Substitutions at the interface between a nanobody and an antibiotic biosynthesis monooxygenase

The target is an antibiotic biosynthesis monooxygenase from Pseudomonadota, or possibly one domain of it. Its binding site combines a helical surface with neighbouring strands and loops, and the binder is a nanobody (VHH).

Target sequence: MFLAMNRFQVIKDKAGDFEAMWLGRDSDLPNNPGFVEFRLLRGPEHEDYILYASHTFWESEADFVTWTKSESFRKAHKNAGKASDPVTIGHPNFESFETLQTIGKSGG

Starting nanobody sequence: EVQLLESGGGEVQPGGSLRLSCAASGFTLDDSFVSWYRQAPGKQREWVSTIWPAGFGYYAESVKGRFTISRDNAKNTLYLQMSSLRAEDTAVYYCAKARRFTTSQYVDRAQYWGQGTLVTVKP

Residues are numbered sequentially along each chain, not by an antibody scheme. The helical side of the site includes target Glu61, Phe64, Val65, Thr68, Lys69 and Phe73, while the other side runs from His91 and Pro92 into the strand spanning Asn93 to Glu98. All structures and binding effects described here are computed predictions, not experimental findings.

1. The first round tests P53Y in CDR2, where binder Pro53 only grazes target Thr68 and Lys69. The variant is predicted to bind less strongly than the starting design, so proline stays. No reliable bound structure emerges, and the cause is uncertain. Tyrosine may be too large here, or the loop may depend on the rigidity of proline.

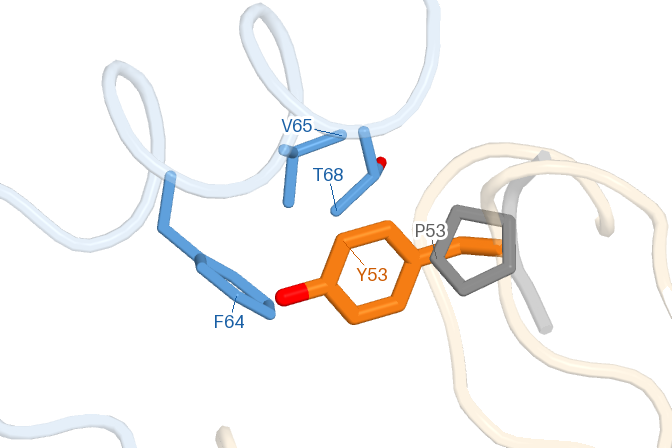
P53Y laid onto the earlier design's pose, with the old side chain in gray, the new one in orange, and target Phe64, Val65 and Thr68 in blue. Here and below, any dashes link polar atoms that lie close in one sampled model; only those that persist from model to model count as bonds in the text.

2. A54T alters the next binder residue, whose methyl group rests against target Phe73. Under this substitution the predicted affinity moves downward, and alanine is retained. The variant cannot be placed on the target with confidence, but a branched, polar side chain plausibly needs more room than this part of CDR2 offers.

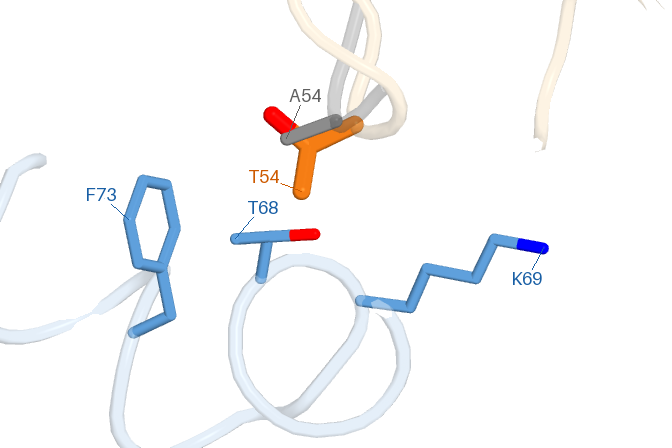
A54T with target Thr68, Lys69 and Phe73.

3. F101Y adds a hydroxyl to binder Phe101 in CDR3, which lies against target Glu61, Phe64 and Val65 and hydrogen-bonds through its backbone to Ser96. With tyrosine introduced, the modelled affinity falls, and the substitution is dropped. Its contacts are unresolved, though the hydroxyl may crowd the helix or be buried without a partner.

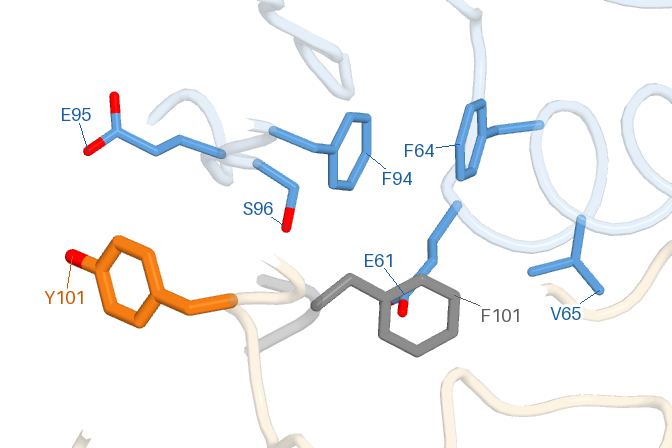
F101Y with target Glu61, Phe64, Val65, Phe94, Glu95 and Ser96.

4. R100K replaces binder Arg100, a CDR3 residue in marginal contact with target Ser96. Binding is expected to be compromised, so arginine remains. There is no dependable pose to inspect. Since lysine keeps the positive charge, the reach or hydrogen-bonding capacity of arginine may be what matters.

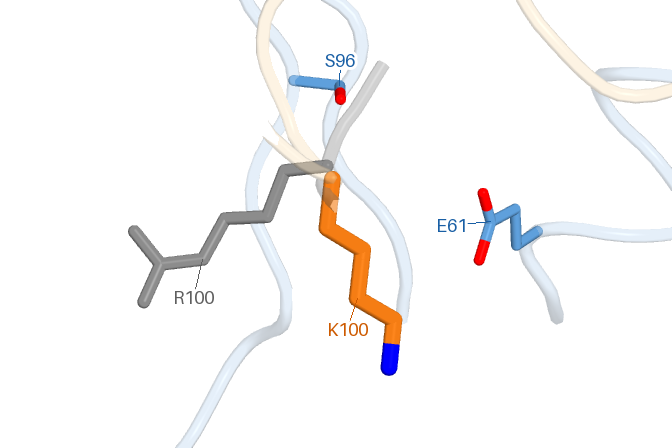
R100K with target Glu61 and Ser96.

5. D30S+Y58S shortens binder Asp30, which forms a salt bridge and a backbone hydrogen bond with target Lys69, and binder Tyr58, which leans on target His91 and Pro92. The variant is computed to be looser than the starting design and is set aside. Its placement is uncertain, and the loss could stem from removing the charge, the aromatic ring or both.

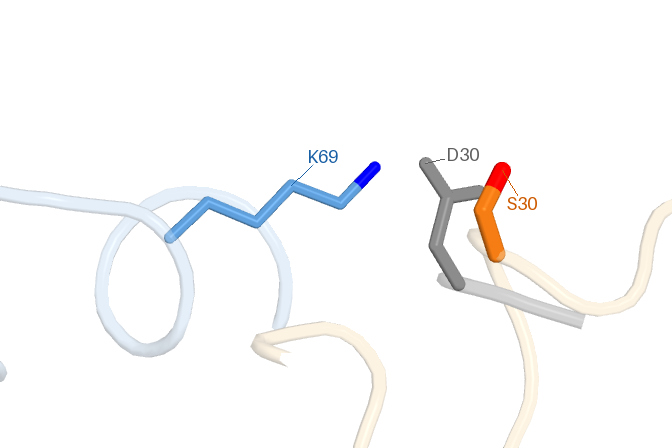
D30S with target Lys69.

6. F101P returns to binder Phe101, with its ring against target Glu61, Phe64 and Val65 and its backbone bonded to Ser96. This variant is predicted to bind far more strongly and becomes the best design so far. Pro101 keeps the hydrogen bonds and nestles against target Phe2, Glu61, Phe94 and Ser96. Elsewhere, binder Arg109 gains a salt bridge with target Glu95, while binder Trp52 and Ala54 part from target Phe94 and Phe73, respectively. Proline probably holds CDR3 in a shape suited to pairing with the target strand, and may fit more easily than either aromatic ring.

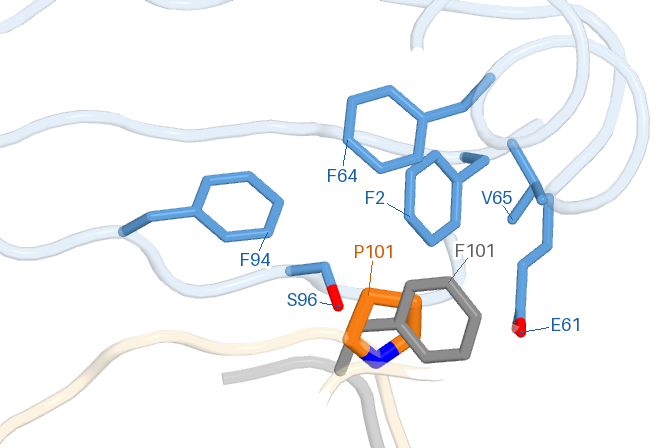
F101P with target Phe2, Glu61, Phe64, Val65, Phe94 and Ser96.

7. F33W+S104H is made on the Pro101 design. Binder Phe33 contacts target Phe64 and Phe94, and binder Ser104 touches target Glu95 while pairing backbones with Phe94. The computed affinity moves downward, and neither substitution is kept. Trp33 extends its reach to target Val65 and Thr68, but His104 meets Asn93 and lacks the backbone bond. The salt bridges of binder Asp30 and Arg109 also disappear. These polar losses may outweigh the added packing, although neither substitution can be blamed alone.

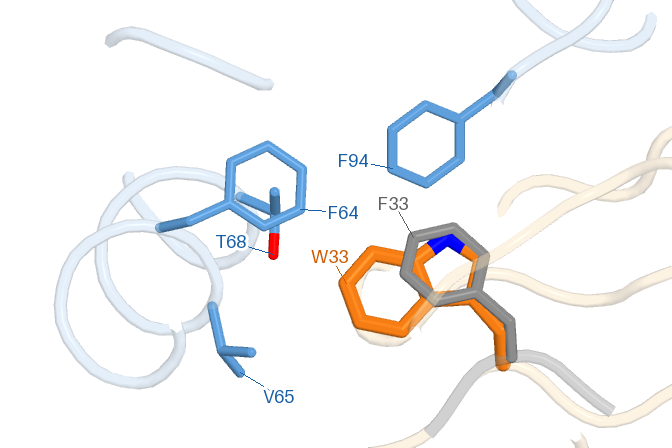
F33W with target Phe64, Val65, Thr68 and Phe94.

8. F56G removes the ring of binder Phe56, which sits against target Phe73. With glycine introduced, the predicted affinity holds about steady, and the best design so far keeps phenylalanine. Gly56 makes no lasting contact, but binder Trp47, Trp52 and Pro53 gain contacts with target His91, Ala80 and Thr68, respectively. These may compensate for the missing ring.

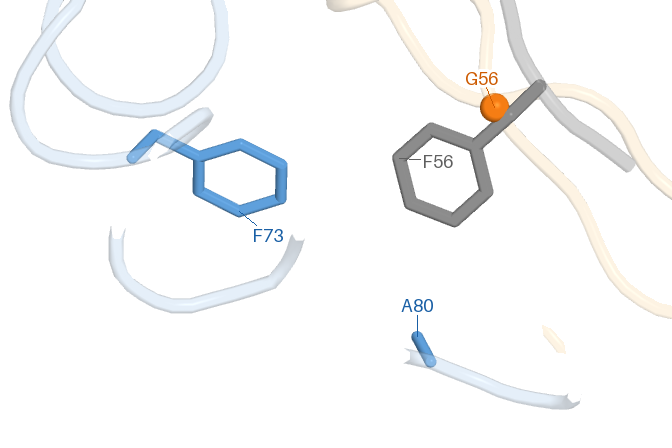
F56G with target Phe73 and Ala80.

9. T103F replaces binder Thr103, which touches target Phe94 and hydrogen-bonds to its backbone through both main chain and hydroxyl. Binding is expected to suffer, so threonine stays. Phe103 retains the main-chain bond and spreads over target His91, Pro92 and Phe94, but the hydroxyl bond is gone and binder Pro101 loses contact with Phe94. A larger nonpolar surface appears to be a poor exchange for that hydrogen bond.

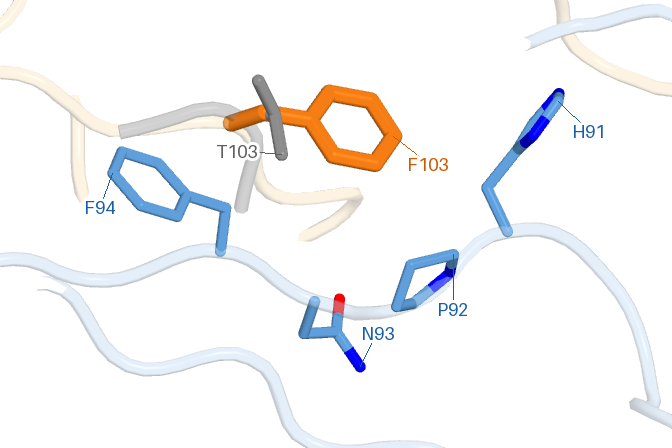
T103F with target His91, Pro92, Asn93 and Phe94.

10. F56L+R109E changes binder Phe56, adjoining target Phe73, and binder Arg109, the salt-bridge partner of target Glu95. The variant is modelled as a tighter binder, and both substitutions are carried forward. Leu56 contacts target Phe73 and His77, binder Trp52 regains target Phe94, and binder Gln105 and Tyr106 settle against target Asn93. Glu109 stays beside Glu95 despite their like charges, which does not explain a gain. Improved packing may outweigh the repulsion, but the credit cannot be assigned to either substitution.

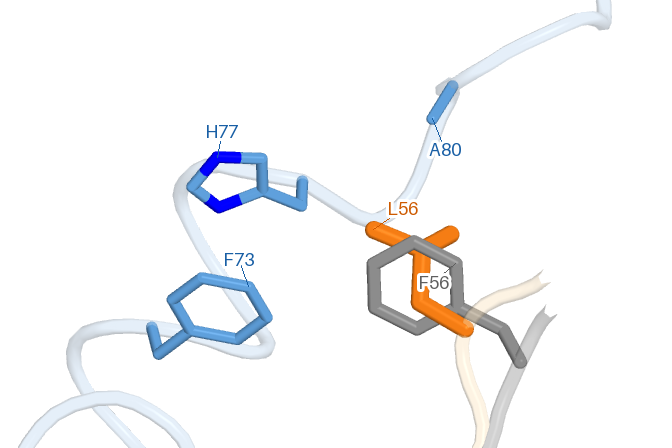
F56L with target Phe73, His77 and Ala80.

11. A54G removes the methyl group of binder Ala54, which by now only brushes target Thr68 and Lys69. The variant is predicted to bind more strongly and becomes the best design so far. Gly54 has the same faint contacts, so these do not account for the result. Together with the weaker threonine variant, it suggests that the loop benefits from minimal bulk or greater backbone freedom here.

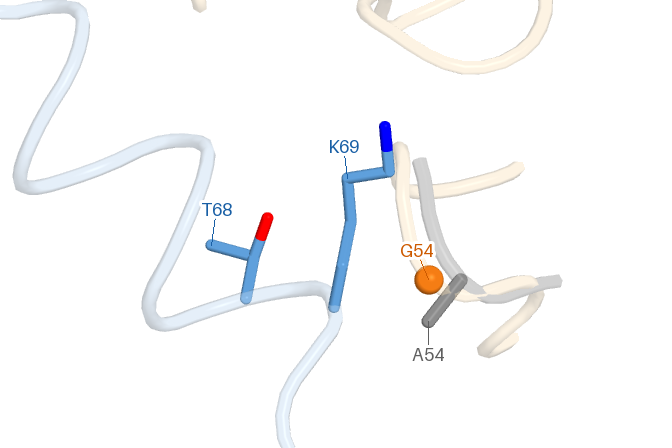
A54G with target Thr68 and Lys69.

12. T103R revisits binder Thr103, still resting on target Phe94 and bonded to its backbone. The modelled affinity moves sharply downward, and threonine is retained. Arg103 keeps the main-chain bond, but its side chain bonds to the backbone of target Pro92 instead. Binder Pro101 loses its backbone pairing with target Ser96, and binder Tyr58 and Gln105 leave target Pro92 and Asn93, respectively. The long side chain probably disturbs the alignment of CDR3 along the strand.

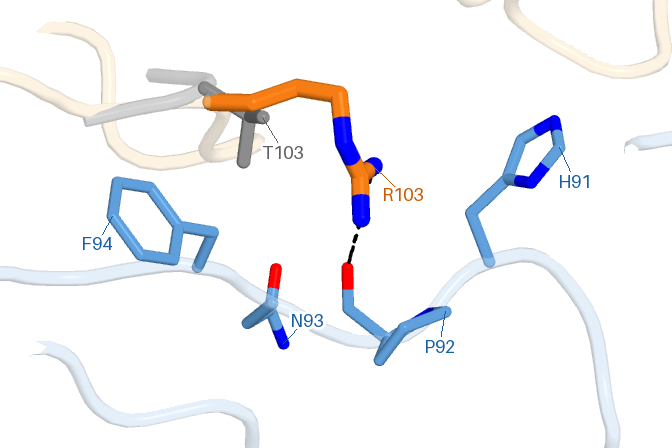
T103R with target His91, Pro92, Asn93 and Phe94.

13. Y106H exchanges the ring of binder Tyr106, which lies against target Asn93. With histidine introduced, the computed affinity falls, so tyrosine stays. His106 finds no stable contact, and binder Gln105 also lets go of Asn93. Binder Pro101 shifts its packing from target Ser96 to Phe94. The larger tyrosine ring may help seat this part of CDR3.

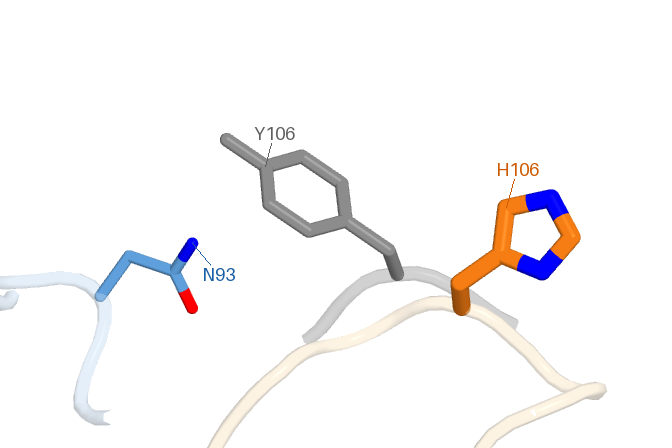
Y106H with target Asn93.

14. Q105T alters binder Gln105, the other residue resting on target Asn93. Binding is expected to be severely compromised, and glutamine is kept. Thr105 scarcely reaches Asn93, binder Tyr106 loses that contact too, and binder Pro101 no longer pairs backbones with target Ser96. The same pairing breaks in round 12, which suggests that a local change can be costly when it unsettles the rest of the loop.

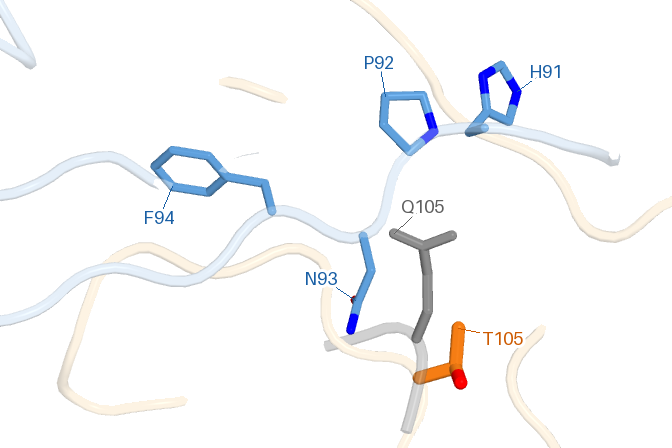
Q105T with target His91, Pro92, Asn93 and Phe94.

15. F33Y adds a hydroxyl to binder Phe33, the CDR1 ring in contact with target Phe64 and Phe94. The variant is predicted to be far looser than the best design so far and is discarded. No trustworthy pose is available, but this hydrophobic patch may offer the hydroxyl neither space nor a hydrogen-bond partner.

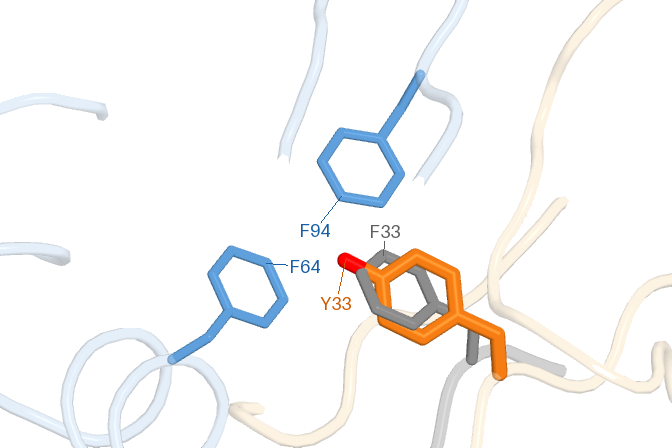
F33Y with target Phe64 and Phe94.

16. G54A+P101F restores two starting residues. Binder Gly54 lightly touches target Thr68 and Lys69, while binder Pro101 contacts target Phe2, Glu61 and Ser96 and hydrogen-bonds to the last. The variant is predicted to bind far less strongly, so glycine and proline remain. Its bound arrangement is unclear and the two effects cannot be separated, but the result agrees with rounds 6 and 11.

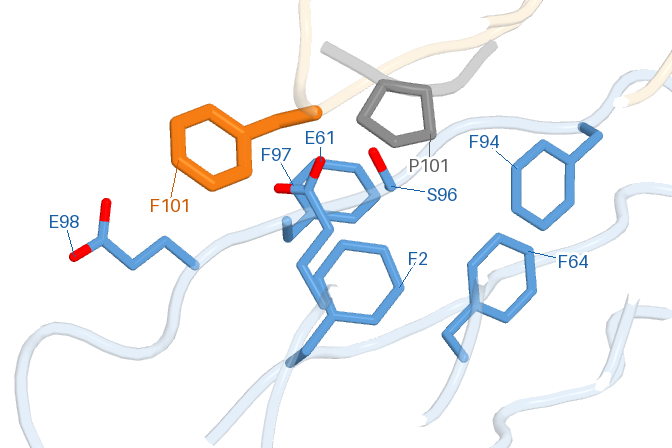
P101F laid onto the earlier design's pose, with target Phe2, Glu61, Phe64, Phe94 and Ser96 among the residues drawn.

The best design overall comes from round 11 and carries A54G+F56L+F101P+R109E. It is predicted to bind far more strongly than the starting nanobody, through a confidently modelled interface.

Final nanobody sequence: EVQLLESGGGEVQPGGSLRLSCAASGFTLDDSFVSWYRQAPGKQREWVSTIWPGGLGYYAESVKGRFTISRDNAKNTLYLQMSSLRAEDTAVYYCAKARRPTTSQYVDEAQYWGQGTLVTVKP

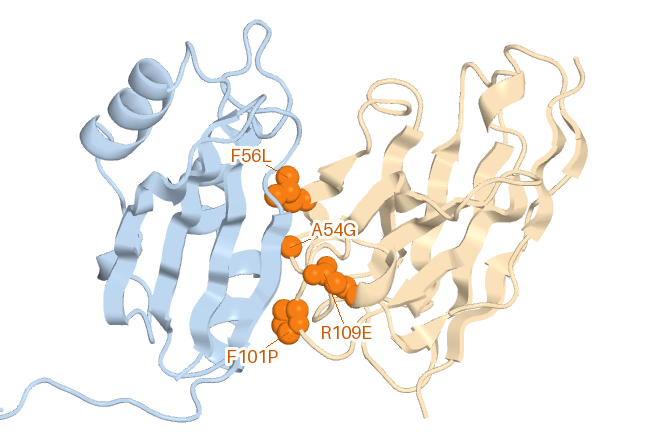
The final complex, with the target in pale blue, the binder in pale orange, and the side chains that differ from the start as orange spheres.

The predictions favor a binder whose CDR3 pairs with the target strand at Phe94 and Ser96. This is best served by proline at binder position 101 and threonine at 103, with Thr102 also bonding to target Phe94. Binder Gln105 and Tyr106 cover target Asn93, and Arg100 lies along target Phe97 and Glu98. On the helical side, the preferred binder has phenylalanine at 33 against target Phe64 and Phe94, proline at 53 and glycine at 54. It keeps Asp30 and Asp31 beside target Lys69, and the aromatic Trp52 and Tyr58 against target Phe73 and His91, respectively. Position 56 does not appear to need a ring, and leucine there is supported only in combination with Glu109. The predictions argue against aromatic residues at 101, bulky replacements at 53, 54 or 103, a hydroxyl on the ring at 33, and the shorter side chains tried at 100, 105 and 106.